Target, quinol monooxygenase YgiN: MPVAVIGQFRLPPERLTEARGAMERVVTATLGEAGCLAYSYAEDVLDPGLIRVSELWESRAHLAAHFAAPHMARWQEERAALGLTGRQVTAYELGAAEAL

Starting nanobody, numbered sequentially along the chain: DVQLVESGGGLVQAGGSLRLSCAASGFTFSRSFMYWGRQAPGKGREWVSGIGYSGGPAAYASSVKGRFTISRDNAKNTLYLQMNNLKPEDTALYYCAKKRMTLTASDYWGQGTQVTVSS

Every structure and binding outcome here was predicted, and none was measured.

## Design 1: M101→Q

The binder's CDR3 received M101→Q. The starting nanobody had no reliable pose, so M101 had no assignable contacts. The design ranked lower than the start, which remained the current lead. Its pose was also uncertain, leaving the result unexplained.

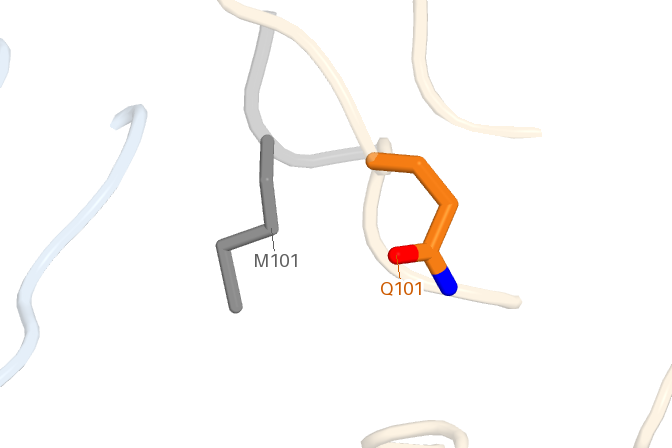
M101→Q, with the old binder overlaid on the new pose, the old side chain gray and the new one orange; target residues, otherwise blue, are too distant to appear. Only one of the repeated predictions is pictured each time, with dashes for its possible hydrogen bonds; only those that persist from model to model count as bonds in the text.

## Design 2: G56→T + A58→L

G56→T + A58→L enlarged two CDR2 residues with no known target partners. The pair underperformed in silico. The model still could not place the binder, so no structural reason emerged.

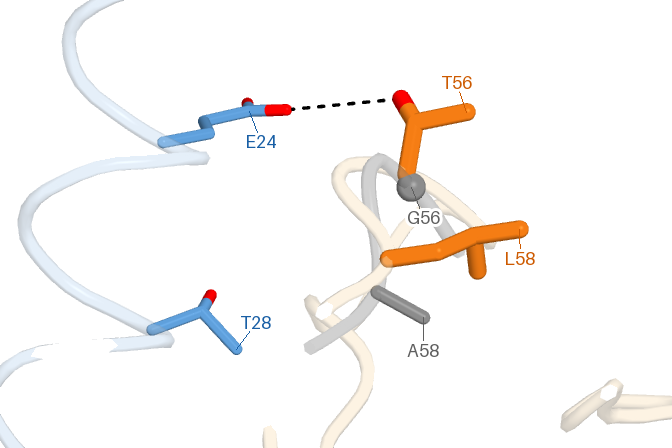
G56→T + A58→L, with target E24 and T28.

## Design 3: T102→S

T102→S removed a methyl group from a CDR3 residue whose contacts were likewise unknown. It came out behind in the prediction, again without an interpretable pose.

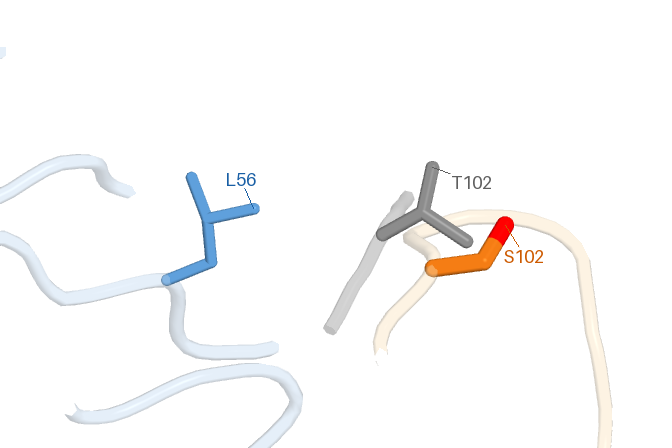
T102→S, with target L56.

## Design 4: F33→Y + P57→A

F33→Y + P57→A added a hydroxyl in CDR1 and removed a rigid ring in CDR2, at positions with no established contacts. By the model, this design was far more likely to bind, and it became the current lead.

A credible pose appeared, with binder Y33 against target T28 and L31, and binder A57 against E24 and R25 of the same helix. Removing proline may have let CDR2 fit that helix, although this design alone could not separate the substitutions.

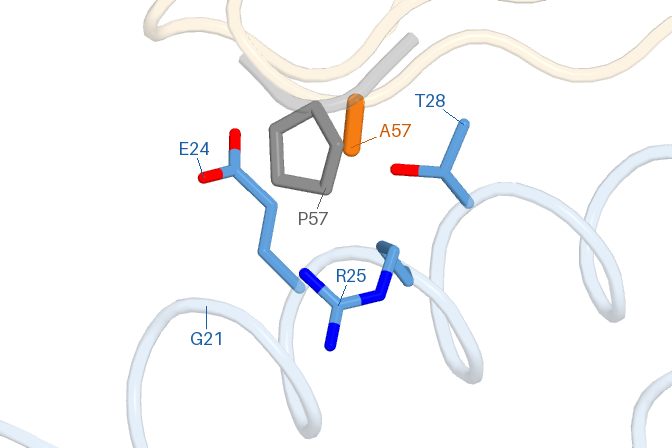
P57→A, with target G21, E24, R25 and T28.

## Design 5: T104→L

T104→L replaced a CDR3 threonine that rested on target A97. The design ranked higher and was carried forward. Leucine reached along target A97, E98 and A99, suggesting that a longer nonpolar side chain covered this loop better. Elsewhere, binder Y33 gained a hydrogen bond to the target's T28 backbone, while the backbone of binder S54 lost one to target E24.

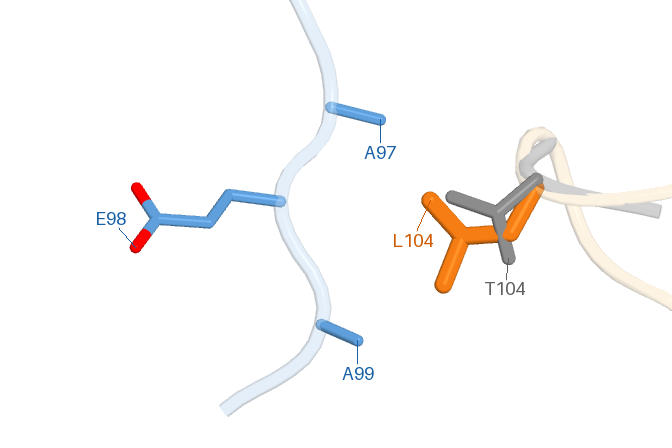
T104→L, with target A97, E98 and A99.

## Design 6: G52→S

In CDR2, G52→S gave a side chain to a glycine that only grazed target T28. It outperformed the current lead in silico and replaced it. Serine sat against target E24 and hydrogen-bonded to it. Pairing a small hydroxyl with that carboxylate probably outweighed the loss of binder Y33's hydrogen bond.

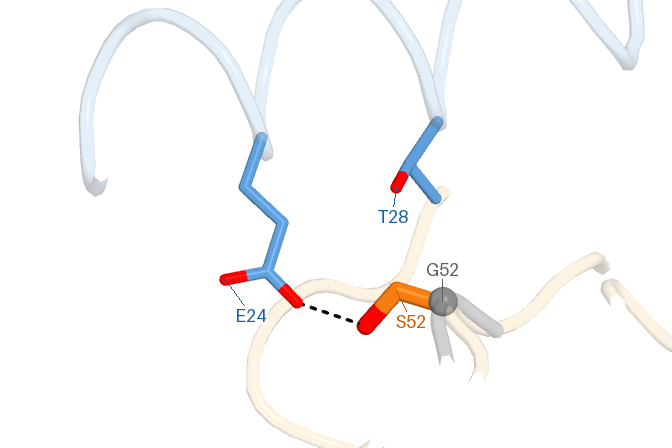
G52→S, with target E24 and T28.

## Design 7: A57→N + L104→V

Before A57→N + L104→V, the alanine touched target E24, R25 and T28, and the leucine touched target A97 and A99. The variant was expected to be a weaker binder.

Asparagine hydrogen-bonded to E24 but left T28, and binder S54 lost a hydrogen bond to E24. The shorter valine reached only A97. Reduced packing at either site could have been responsible.

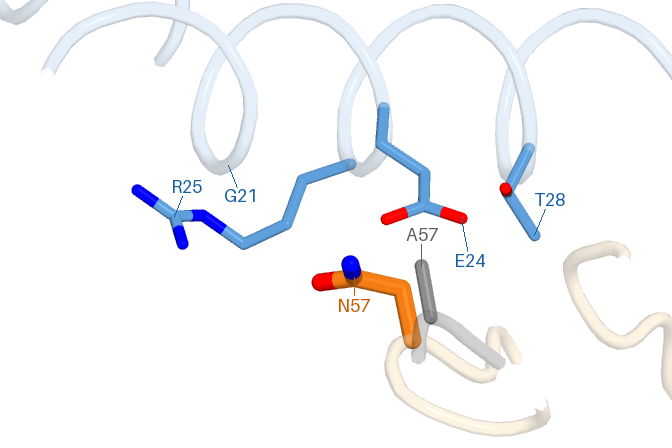
A57→N, with target G21, E24, R25 and T28.

## Design 8: R100→E

R100→E reversed the charge of a CDR3 residue with no persistent target contact. It came out far behind in the prediction.

Glutamate found no partner either. Although binder Y33 regained its hydrogen bond, binder K99 lost its bonds to the target's L31 and C36 backbone, and binder S54 lost its bond to target E24. The reversal may have disturbed the loop or been repelled by the acidic target, effects that need no direct contact.

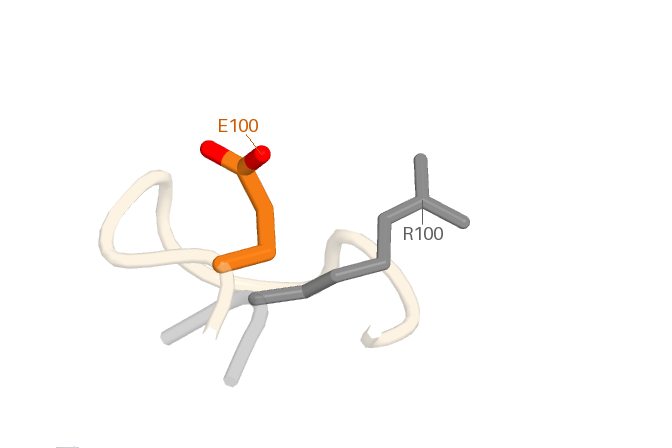
R100→E, with no target residue near enough to draw.

## Design 9: A57→D + M101→F

A57→D + M101→F changed the alanine lying on target E24, R25 and T28 and the methionine lying on target L31 and A38. The design ranked far lower.

Both new residues kept those partners, but aspartate put a negative charge beside E24, and binder S52 and S54 lost their hydrogen bonds to it. Repulsion was a plausible cause, though the phenylalanine's bulk could have contributed.

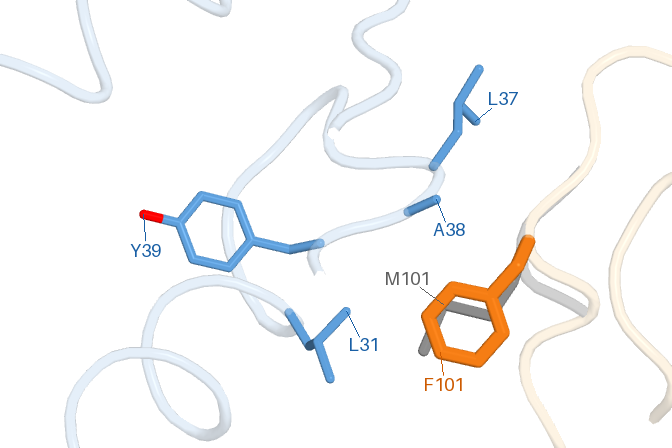
M101→F, with target L31, L37, A38 and Y39.

## Design 10: S54→H

S54→H replaced a CDR2 serine that hydrogen-bonded to target E24. The prediction was about level, and the current lead stayed. Histidine bonded to E24 and lay against it, but binder S52 lost its hold on E24 and binder A57 left target T28. The gains and losses apparently canceled.

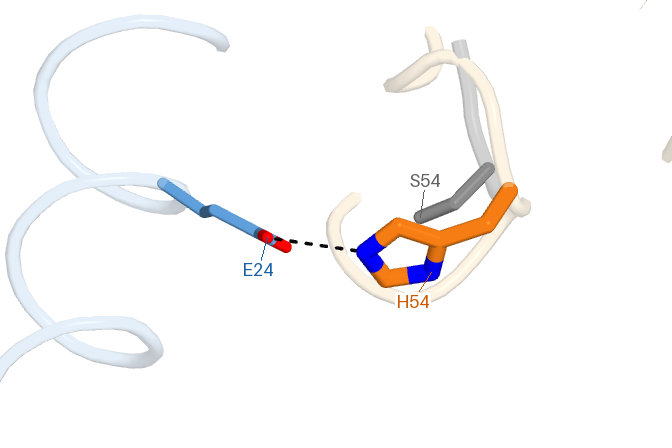
S54→H, with target E24.

## Design 11: M101→I

M101→I put a branched side chain where methionine met target L31 and A38. It underperformed by a wide margin in silico.

Isoleucine made no lasting contact. Binder K99 lost its bond to target L31, and binder L103 left target P2 and L37, although binder R100 picked up L37. Hydrophobicity alone seemed insufficient, and methionine's reach and flexibility probably mattered.

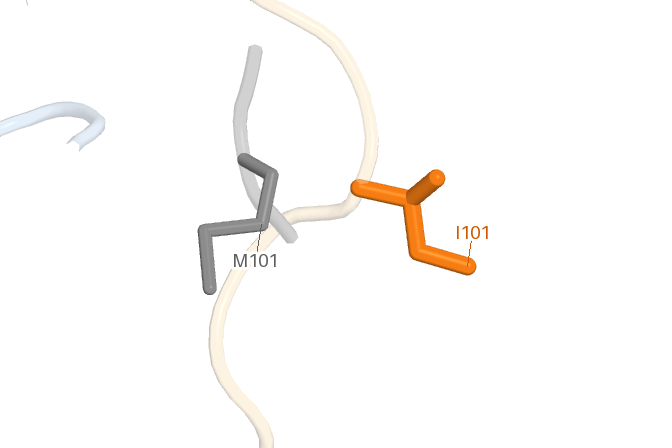
M101→I, with the old binder overlaid on the new pose and no target residue within drawing range.

## Design 12: L103→N

L103→N introduced a polar amide where a CDR3 leucine nestled among target P2, L37, L56 and A97. The design ranked about the same and was not adopted. Asparagine retained only L56, while binder Y33 regained its bond to the target's T28 backbone. Either that compensated, or leucine's packing mattered less than it appeared to.

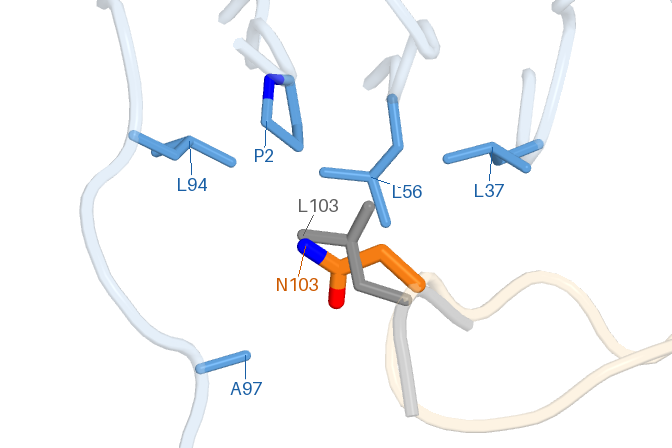
L103→N, with target P2, L37, L56, L94 and A97.

## Design 13: K99→F

K99→F removed the CDR3 lysine that hydrogen-bonded to the backbone of target L31 and C36. The model judged this design far less likely to bind, and it no longer gave a reliable pose. Lysine's amine can donate hydrogen bonds to backbone carbonyls and a phenyl ring cannot, so an anchor had probably been lost.

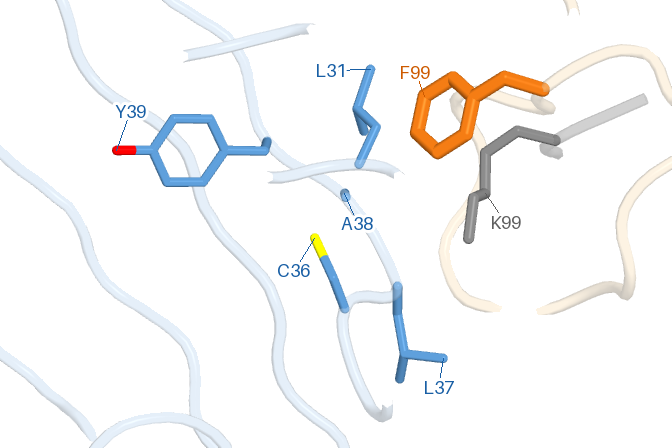
K99→F, with target L31, C36, L37, A38 and Y39.

## Design 14: A59→Q + L103→F

A59→Q + L103→F enlarged a CDR2 alanine on target T28 and A29 and the leucine on target P2, L37, L56 and A97. A much weaker binder was predicted.

Glutamine kept alanine's partners, phenylalanine traded target A97 for W57 and L94, and binder S52 gained target T28. These contacts did not explain the drop, though crowding at either site was possible.

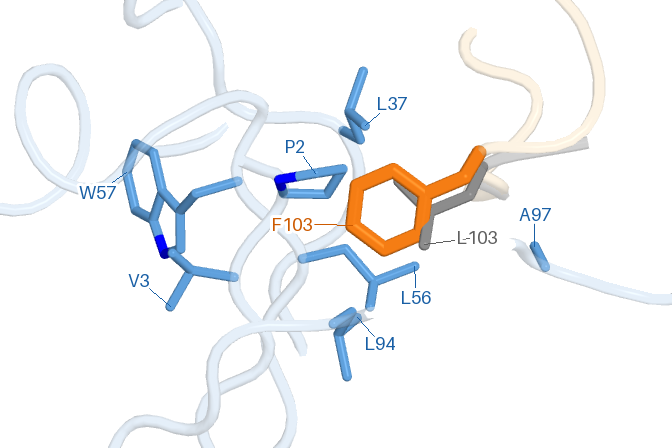
L103→F, with target residues including P2, L37, L56, W57 and L94.

## Design 15: I51→L + S52→G

In CDR2, I51→L + S52→G altered an isoleucine that just brushed target T28 and the serine bonded to target E24. The pair ranked far lower.

Leucine remained peripheral, glycine lost the E24 bond, and binder A57 slipped off T28. This agreed with serine's benefit in design 6, although the leucine may have added to the cost.

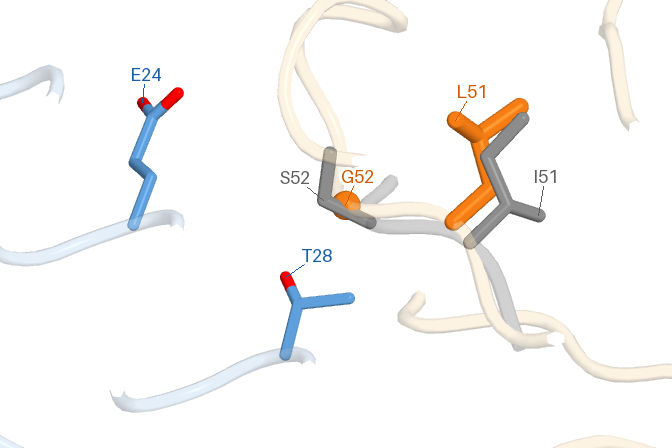
I51→L + S52→G, with target E24 and T28.

## Design 16: A57→P

A57→P restored the original proline where alanine contacted target E24, R25 and T28. It fell far behind in the prediction.

Proline kept E24 and R25 but lost T28. So modest a contact change suggested that backbone restriction also mattered. With binder Y33 still present, this reversal isolated position 57 and supported a role for alanine in design 4's gain.

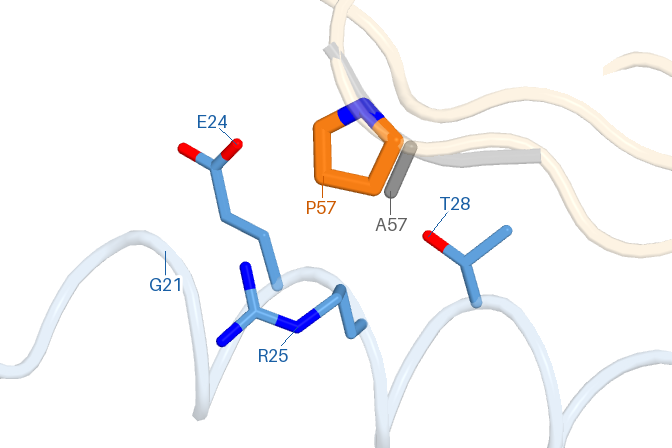
A57→P, with target G21, E24, R25 and T28.

## Design 17: Y53→A + A58→S

Y53→A + A58→S changed a CDR2 tyrosine with no consistent target partner and an alanine that skimmed target T28. The design came out ahead in the prediction and became the current lead.

Neither new residue added a contact, and binder K99 lost its hydrogen bond to target L31. The contacts therefore left the gain unexplained, and neither substitution could be credited alone.

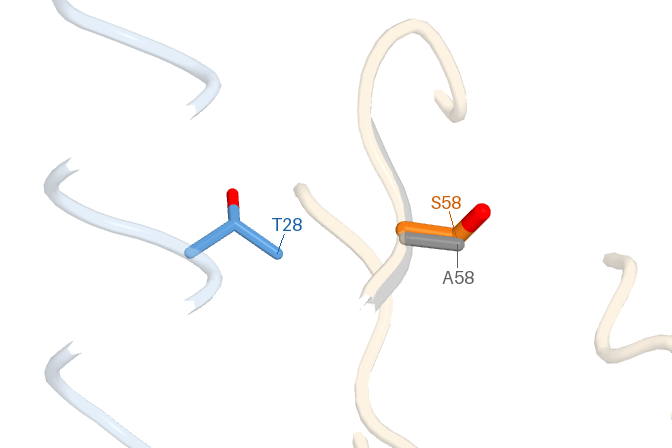
A58→S, with target T28.

## What the predictions favored

Design 17 was the best overall and ranked far higher than the start, carrying F33→Y + G52→S + Y53→A + P57→A + A58→S + T104→L into a confidently predicted interface.

Final sequence: DVQLVESGGGLVQAGGSLRLSCAASGFTFSRSYMYWGRQAPGKGREWVSGISASGGASAYASSVKGRFTISRDNAKNTLYLQMNNLKPEDTALYYCAKKRMTLLASDYWGQGTQVTVSS

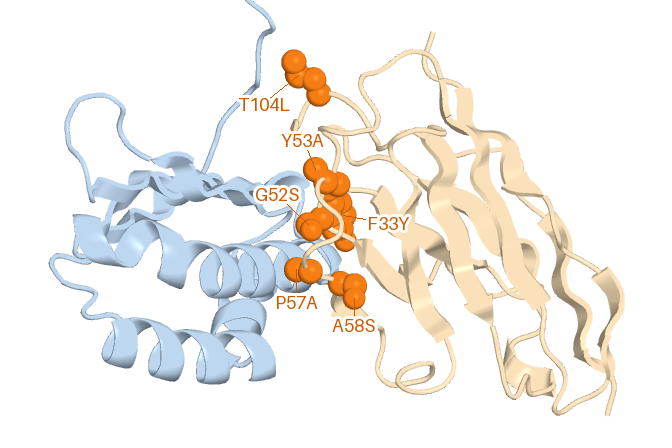
The final complex, with the target pale blue, the binder pale orange and side chains that differ from the start as orange spheres.

Along the target helix from E24 to G32, the predictions favored small CDR2 side chains: alanine at 57 for a close fit, and hydrogen-bond donors at 52 and 54 facing target E24. Binder Y33, A59 and framework W47 covered more of the helix, though their separate contributions were untested.

In CDR3, the model preferred lysine at 99 to bond with the target's C36 backbone, flexible methionine at 101 against target L31 and A38, and leucine at 104 along target A97 to A99. Binder position 103 accepted either leucine or asparagine.

The predictions argued against proline at binder position 57, phenylalanine at 99, glutamate at 100 and isoleucine at 101. On the weaker evidence of paired substitutions, they also discouraged negative charge beside target E24 and extra bulk at binder positions 59 and 103.